The target is a Nudix hydrolase domain-containing protein from the Microgenomates group.

Target sequence: MNIVLMSGACVVKDNKTLLLQQAKTARHPGKWGPPGGRVKDGESMIDAALREVKEETNLDIKIRGLVQAGIKLHSNGKVSVITLFYSVPLKQNDLKIDKTELSDCKWVDKKQIDQDQFKLRDPLLKKILIKALTQKPAPIDSFEIYP

Starting minibinder sequence: GLEKMLQRFEKLFKKLEQLVKEYLKNPNPELYAQIVVAIAMVVNQMQRFRRELKKSKKSGEDKKAVERFEKIIKQYEKALEEIIEIMKKALKKQ

Structure prediction before any mutation:
Amino acid sequence: MNIVLMSGACVVKDNKTLLLQQAKTARHPGKWGPPGGRVKDGESMIDAALREVKEETNLDIKIRGLVQAGIKLHSNGKVSVITLFYSVPLKQNDLKIDKTELSDCKWVDKKQIDQDQFKLRDPLLKKILIKALTQKPAPIDSFEIYP
Amino acid sequence: GLEKMLQRFEKLFKKLEQLVKEYLKNPNPELYAQIVVAIAMVVNQMQRFRRELKKSKKSGEDKKAVERFEKIIKQYEKALEEIIEIMKKALKKQ
């Protein structure tokens, strides 16, 4: 079984969340989603989310909870194990996207998501993004790193 | 060394099994999320263990121990696949 670990974060500010548009050369060209990517060997799911947000957006963030955890089955027999954290930006850095993989970024509100103003890379993200903007995230203290 | 990595991995896997058993008794979203996180941790540790095992195999050091570890990790791979199938079925119940 081929298992891939993926981790990312909804970055939330002023009742909006940050969406990134994939470049034409990316896996889902023109599609929108929160920052995230593959977890590196030896890296925690939390550290991967912090790193991916920093690499893709230049933002430093504080993780405040879990929005969603899930298992995604691919048609080729691959399995993705995915965490998406709730986070807020720290005030020290300006937003600057990595133009090599990304073409655009936007802070979006619930109304824009409800109205499908953005083509999401995964249709399941609509409900997840609404959850991030409307519900208190699950505490991460219960997800202690095992020894 | 490899023994310490195996011991840490086995503790983590036992915790995953405990979470799955509890989930099967009392399914709920919080336990499901904890199980997915635990699976991610098990996979991460398993990948690291396989890499260190390859290093030991290439060095030719203690071939009997390497063969023992290879059998153990293969058994855990099968057990993990069974847990993932259980969690896949839980996803279909929506």
């Amino acid at each position: 079984m081929n298992i891939v670990l993926m981790s990312g974060a909804c970055v939330v500010k002023d009742n909006k969340t940050l969406l990134l548009q994939q470049a034409k050369t990316a896996r889902h060209p023109g599609k929108w989603g929160p920052p995230g990517g593959r977890v590196k060997d030896g890296e925690s799911m939390i550290d991967a989310a912090l790193r991916e947000v920093k690499e893709e957006t230049n933002l430093d963030i504080k993780i405040r909870g879990l929005v969603q955890a899930g298992i995604k089955l691919h048609s080729n027999g691959k399995v993705s194990v995915i965490t998406l954290f709730y986070s807020v930006p720290l005030k020290q850095n300006d937003l600057k996207i990595d133009k090599t993989e990304l073409s655009d970024c936007k802070w979006v509100d619930k109304k824009q998501i409800d109205q499908d103003q953005f083509k999401l890379r995964d249709p399941l993200l609509k409900k997840i993004l609404i959850k991030a903007l409307t519900q208190k995230p699950a505490p991460i203290d219960s997800f202690e790193i095992y020894p | 060394g490899l023994e310490k990595m195996l011991q840490r991995f086995e503790k983590l896997f036992k915790k995953l099994e405990q979470l799955v058993k509890e989930y099967l008794k009392n399914p709920n979203p919080e336990l499901y999320a904890q199980i997915v996180v635990a699976i991610a941790m098990v996979v991460n540790q398993m990948q690291r263990f396989r890499r260190e095992l390859k290093k030991s195999k290439k060095s030719g050091e203690d071939k009997k121990a390497v063969e023992r570890f290879e059998k153990i990790i293969k058994q855990y791979e099968k057990a993990l696949e069974e847990i993932i199938e259980i969690m896949k079925k839980a996803l279909k119940k929506q």

All structures and effects on binding described here are computed by a model, not measured.

Does the R48E variant represent an improvement in binding? The binder's R48, on helix 2, only grazes target D41. No, the prediction is a regression. E48 holds no lasting contact, and a negative charge probably sits poorly beside the target's aspartate.

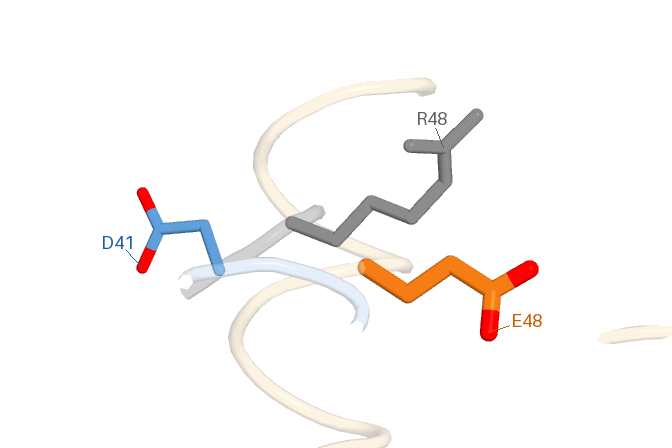
R48E near target D41, with the old side chain gray, the new one orange and target residues blue. These views use one predicted model apiece and draw its polar contacts as dashes; the text follows the consensus of the predictions, so the two can differ.

Would L80I and I84R strengthen the binder's grip? On helix 3, L80 brushes target I3, while I84 rests against target M1 and I3. No, the predicted grip is far weaker. The model cannot place this variant reliably, so there are no new contacts to inspect. A charged arginine in a hydrophobic contact is a plausible cause, though L80I may contribute.

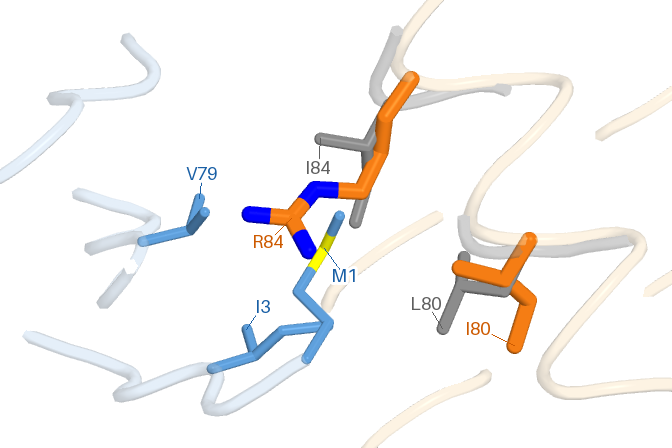
I84R and L80I near target M1, I3 and V79, with the variant laid onto the earlier design's pose.

What happens to binding when the binder carries L12N and A33I? L12, on helix 1, has no regular partner, and A33, on helix 2, touches target F143. Binding is predicted to improve, and both changes are carried forward. N12 grazes target E144, and I33 lies against target Q68. The larger side chain at 33 may fill space that alanine leaves open, but neither change is tested alone.

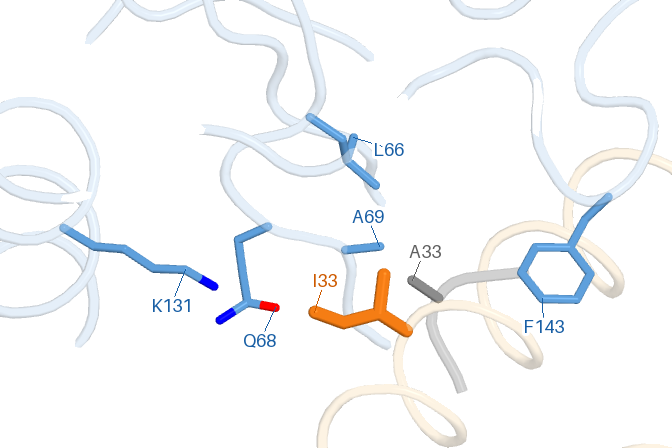
A33I with target Q68, F143 and their neighbors.

Can I order N12R with A40L without worrying about losing binding? N12 has only its faint contact with target E144, while A40, midway along helix 2, sits against target M45. No, predicted binding drops sharply, and no dependable bound arrangement emerges. Leucine may be too large where the helix lies close to the target, although the new arginine could also matter.

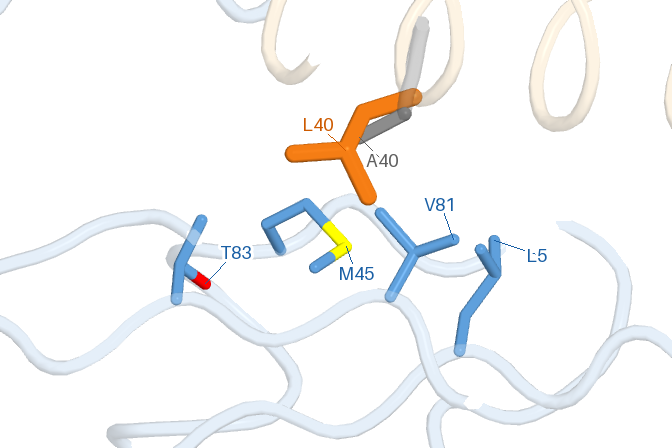
A40L among target L5, M45, V81 and T83.

Does the variant with L19V, V36Y, E81D and K88Q improve binding? L19, on helix 1, skims target F143, and V36, on helix 2, covers target A69, G70 and I71. On helix 3, E81 touches target M1 and hydrogen-bonds to its backbone, while K88 leans on target L73. No, this is a large predicted regression, with the binder's placement left uncertain. Tyrosine may crowd the target strand, and the shorter aspartate may miss the backbone, but these effects cannot be separated.

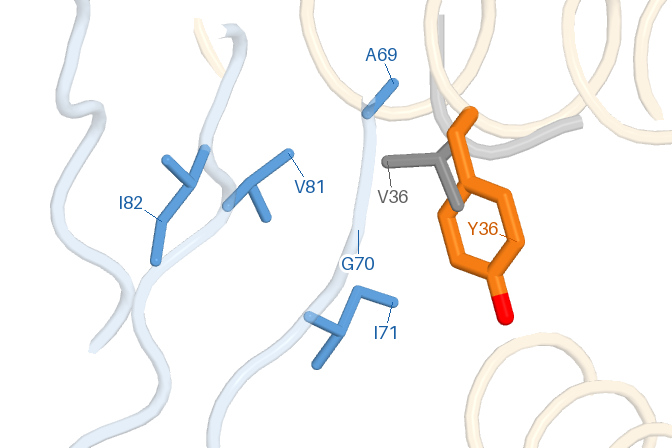
V36Y beside target A69, G70 and I71.

Would N44Q tighten the binder's hold? N44, on helix 2, hydrogen-bonds to the backbone of target E43. Yes, it strengthens predicted binding and joins the best design so far. Q44 keeps that bond and also meets target L5 and M45. Glutamine offers the same amide on a chain one carbon longer, which probably lets it reach these hydrophobic neighbors while still serving its polar partner.

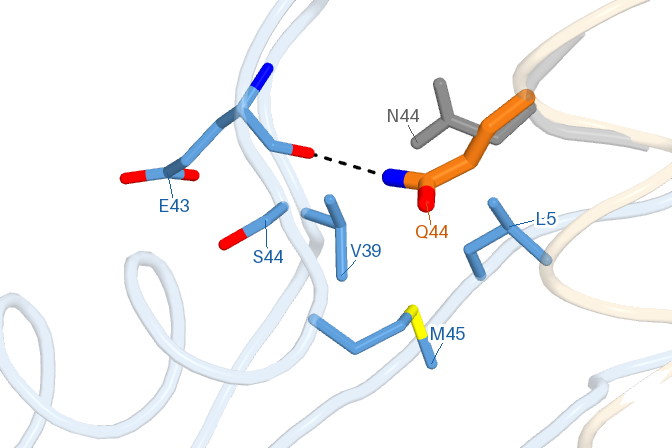
N44Q with target L5, E43 and M45.

What happens when the binder carries K4G, E22A, I39A and R51V? K4 and E22, on helix 1, make no sustained contact. On helix 2, I39 presses against target V81, and R51 forms a salt bridge with target D41. Predicted binding deteriorates greatly, and the model settles on no convincing complex. Lost packing, a lost charge pair or a helix loosened by glycine could each play a part.

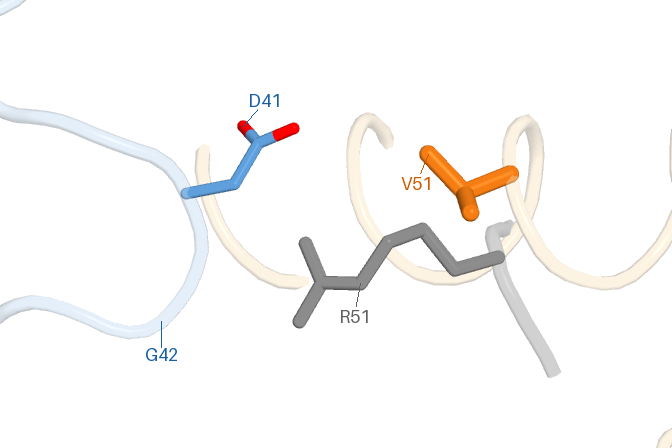
R51V near target D41 and G42.

Can I order I33F with E85V and expect to keep binding? I33 contacts target Q68, and E85, on helix 3, just reaches target M1. No, binding is expected to drop. F33 spreads over target L66, Q68, A69 and A138, binder K11 gains target Y146, and V85 falls out of contact. The added contacts do not explain the decline, a reminder that touching more residues need not mean fitting better.

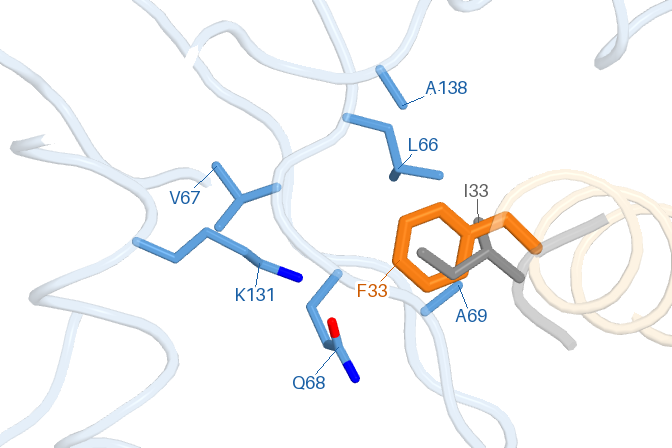
I33F among target L66, Q68, A69 and A138.

Does I39L represent an improvement? The isoleucine it replaces sits against V81 on a target strand. No, the model predicts a regression. L39 reaches both I71 and V81 of the target, and binder R48 picks up target P147, but binder I33 leaves target Q68. Since leucine and isoleucine are equal in size, the likely issue is shape: moving the branch may alter how helix 2 is seated.

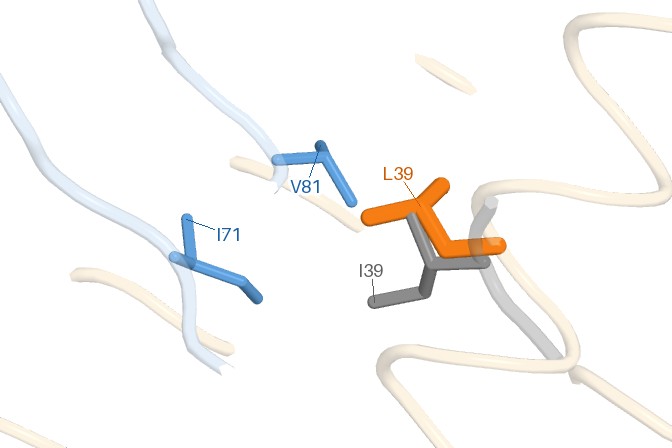
I39L with target I71 and V81.

Would Y32R and V37M strengthen the grip? Both lie on helix 2, where Y32 rests on target G70 and hydrogen-bonds to the backbone of target I71, and V37 meets target F143. No, the modelled grip weakens severely. R32 finds no steady partner, and binder I33 and I39 lose target Q68 and V81, respectively. M37 adds target T83 and binder N12 gains target I145, but these apparently cannot replace the tyrosine's hold on the strand.

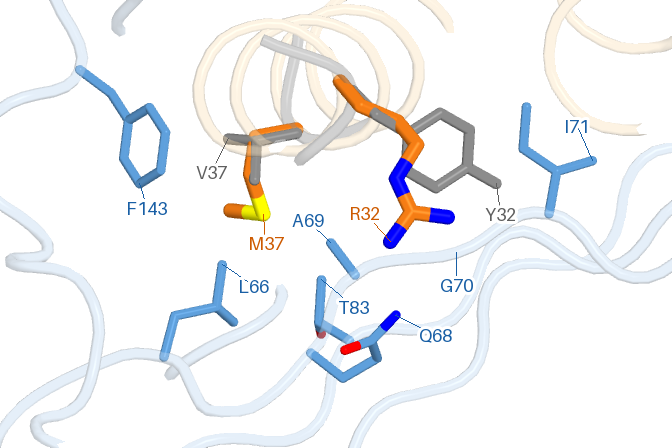
V37M and Y32R near target G70, I71, T83 and F143.

What happens to binding with L19E, E81Q, E85A and K88Q? L19 now brushes target Y146, E81 bonds to the backbone of target M1, E85 grazes that same residue, and K88 touches target L73. Predicted binding stays about level, and the changes are not kept. E19 and A85 make no steady contact, Q81 touches target M1 without the bond, and Q88 shifts to target I71. Binder L80 and I84 gain target I3 and V79, respectively, while Y32 loses its strand contacts. The gains and losses may simply cancel.

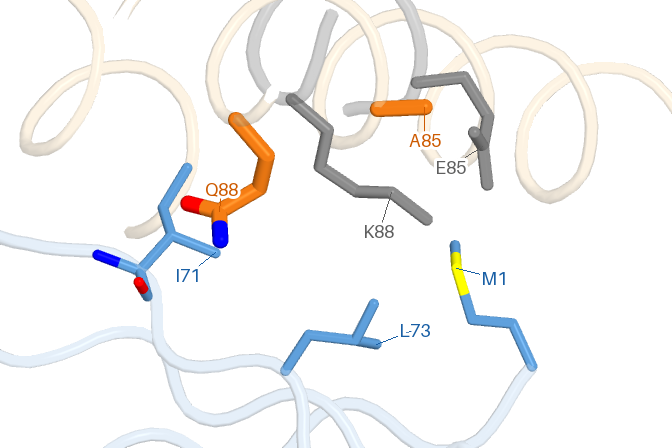
K88Q and E85A with target M1, I71 and L73.

Can I order K25A with K88L without risking binding? K25, on helix 1, has no persistent target contact, and K88 lies against target L73. Yes, binding is predicted to improve, and both changes stay. A25 remains out of contact, whereas L88 spans target I71 and L73. Leucine probably suits this hydrophobic patch better than charged lysine, though an indirect benefit from K25A is possible.

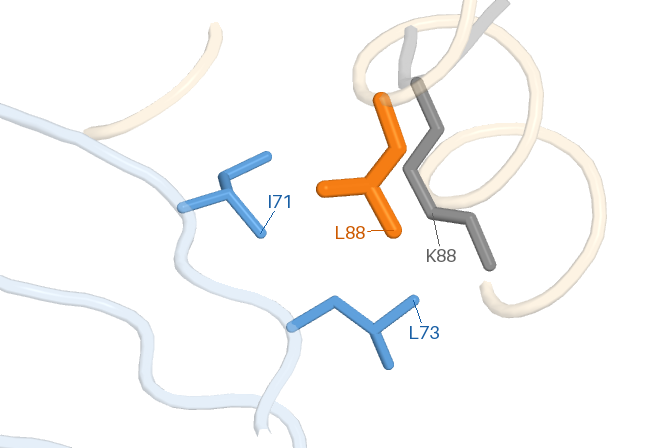
K88L beside target I71 and L73.

Does the variant with Y32I and V37E bind better? Y32 still holds target G70 and the I71 backbone, and V37 sits against target F143. No, it shows a large computed regression. I32 loses the strand and binder I33 loses target Q68. E37 keeps target F143 and hydrogen-bonds to target S142, while binder A40, L80 and I84 gain packing. Both variants that replace Y32 fare badly, suggesting that the tyrosine matters, but both also replace V37, here with a charge beside an aromatic ring.

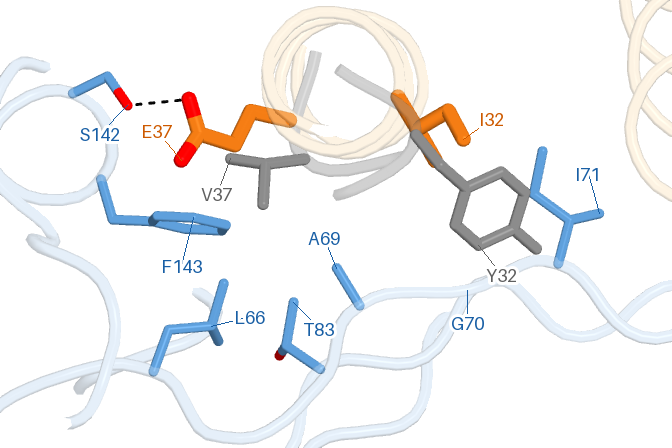
V37E and Y32I near target G70, I71, S142 and F143.

Would I39A and E81A give a firmer hold? I39 contacts target V81, and E81 both touches target M1 and bonds to its backbone. No, the predicted hold is much weaker. A39 no longer reaches the target, A81 touches M1 without the bond, and binder I33 slips off target Q68. The earlier variant containing E81Q loses the same bond with little net effect, so suspicion leans toward the gap left at position 39.

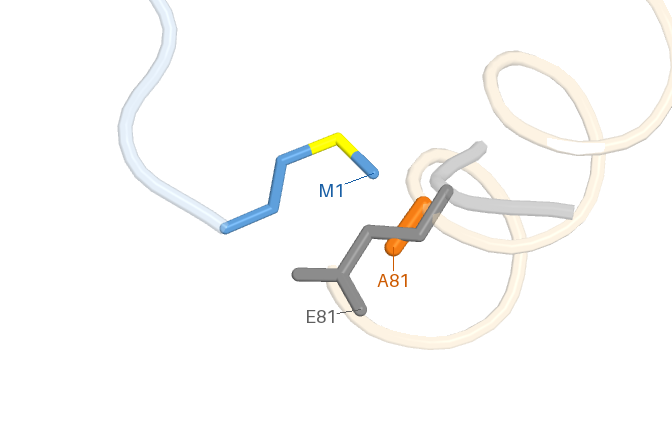
E81A next to target M1.

What happens when helix 2 carries Q34R, V36A, Q47G and R51V? Q34 touches target F143, V36 covers target A69 through I71, Q47 skims target L5, and R51 pairs with target D41. Modelled binding improves, making this the best design so far. R34 keeps target F143 and bonds to the backbone of target S142. A36 retains target A69 and G70, G47 grazes target D41 and G42, and V51 touches D41 without a salt bridge.

Elsewhere, binder K15 forms a salt bridge with target E144, V37 gains target I145, and I39 gains target I71. Binder V43 gives up target I3, and Q44 gives up target L5 and E43. Smaller residues at 36 and 47 may let the helix settle differently, but no single change can take the credit. R51V also appears in an earlier, much poorer variant, so a group's outcome is no verdict on each member.

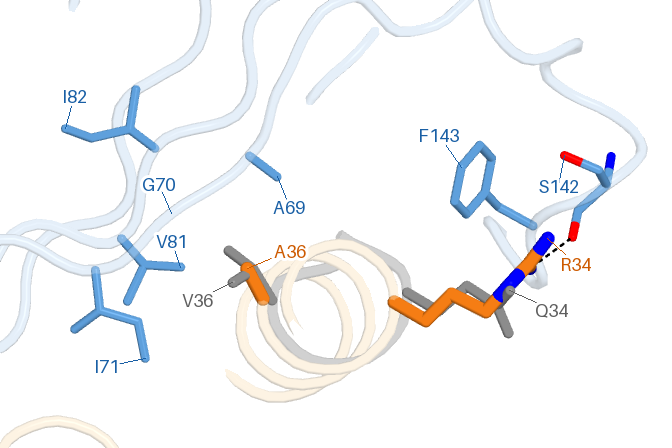
V36A and Q34R with target A69, G70, S142 and F143.

Can I order A36Q, Q44Y, R48E and L80I without worrying about binding? A36 sits on target A69 and G70. Q44 now touches target S44 and bonds to the backbones of target M45 and Y146, R48 bonds to those of target G42 and P147, and L80 brushes target I3. No, predicted binding falls steeply, and the binder docks differently. Q36 bonds to the backbone of target I71, Y44 lodges among target M45, I46, T83, F85 and I140, E48 bonds to target S44, and I80 is out of contact. These new interactions probably fail to make up for the backbone bonds that Q44 and R48 supply.

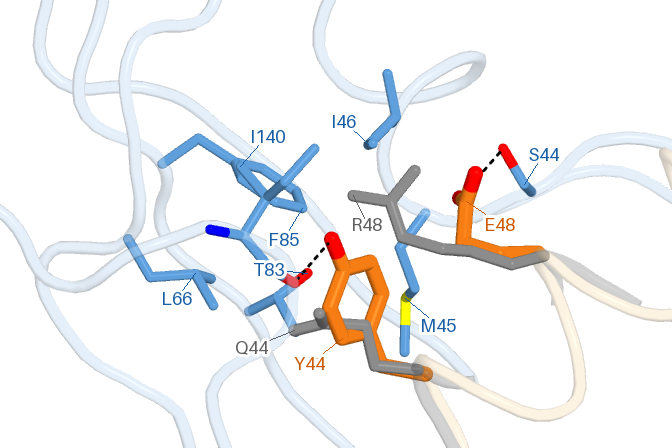
Q44Y and R48E near target S44, M45, I46 and I140, with the old binder laid onto the new pose.

Does the variant with R34Q, I39Q, G47N and R48N represent an improvement? R34 engages target S142 and F143, I39 meets target I71 and V81, G47 grazes target D41 and G42, and R48 bridges target G42 and P147. No, the prediction is a large regression. Q34 and N47 have no lasting partners, Q39 only skims its hydrophobic patch, and N48 keeps just target G42. Binder V43 regains target I3, but V37, M41 and R50 lose target I145, Y146 and D41, respectively. Shorter reach at 34 and 48 and a polar group at 39 are all plausible causes.

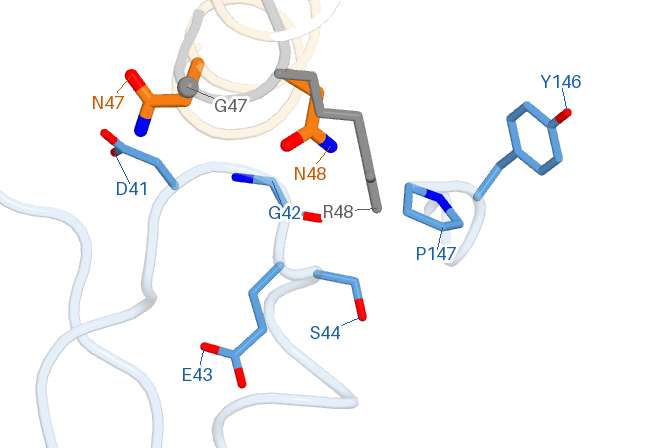
R48N and G47N near target D41, G42 and P147.

The best design overall carries L12N, K25A, A33I, Q34R, V36A, N44Q, Q47G, R51V and K88L. It is predicted to bind far better than the starting design, and its interface is modelled with confidence.

Final sequence: GLEKMLQRFEKNFKKLEQLVKEYLANPNPELYIRIAVAIAMVVQQMGRFRVELKKSKKSGEDKKAVERFEKIIKQYEKALEEIIEIMLKALKKQ

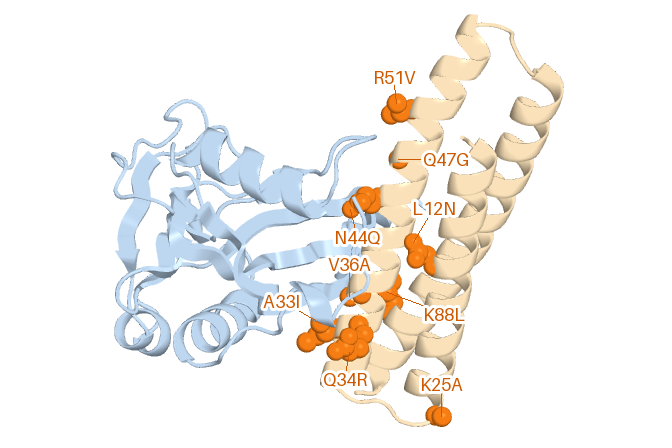
The whole final complex, with the target pale blue, the binder pale orange and side chains that differ from the start as orange spheres.

The predictions favor a binder that lays helix 2 across the target's strands with closely fitted side chains. That means tyrosine at 32 for target G70 and the I71 backbone, isoleucine at 33, and valine at 37 for target F143 and I145. Small residues appear to suit 36 and 40, while 39 prefers isoleucine even over leucine against target I71 and V81. Helix 3 adds hydrophobic side chains at 84 and 88, covering target M1, I3, V79, I71 and L73.

Toward the target's loops, the predictions favor long polar side chains that reach the backbone: glutamine at 44 and arginine at 34 and 48. Binder K15 and R50 supply positive charges for target E144 and D41. The changes to avoid are bulk at 33, 36, 40 or 44, an acid at 48, charge at 37 or 84, and replacement of Y32 or I39. The evidence is most direct at 39, 44 and 48, where single changes are tested; the other preferences are inferred from grouped changes and modelled contacts.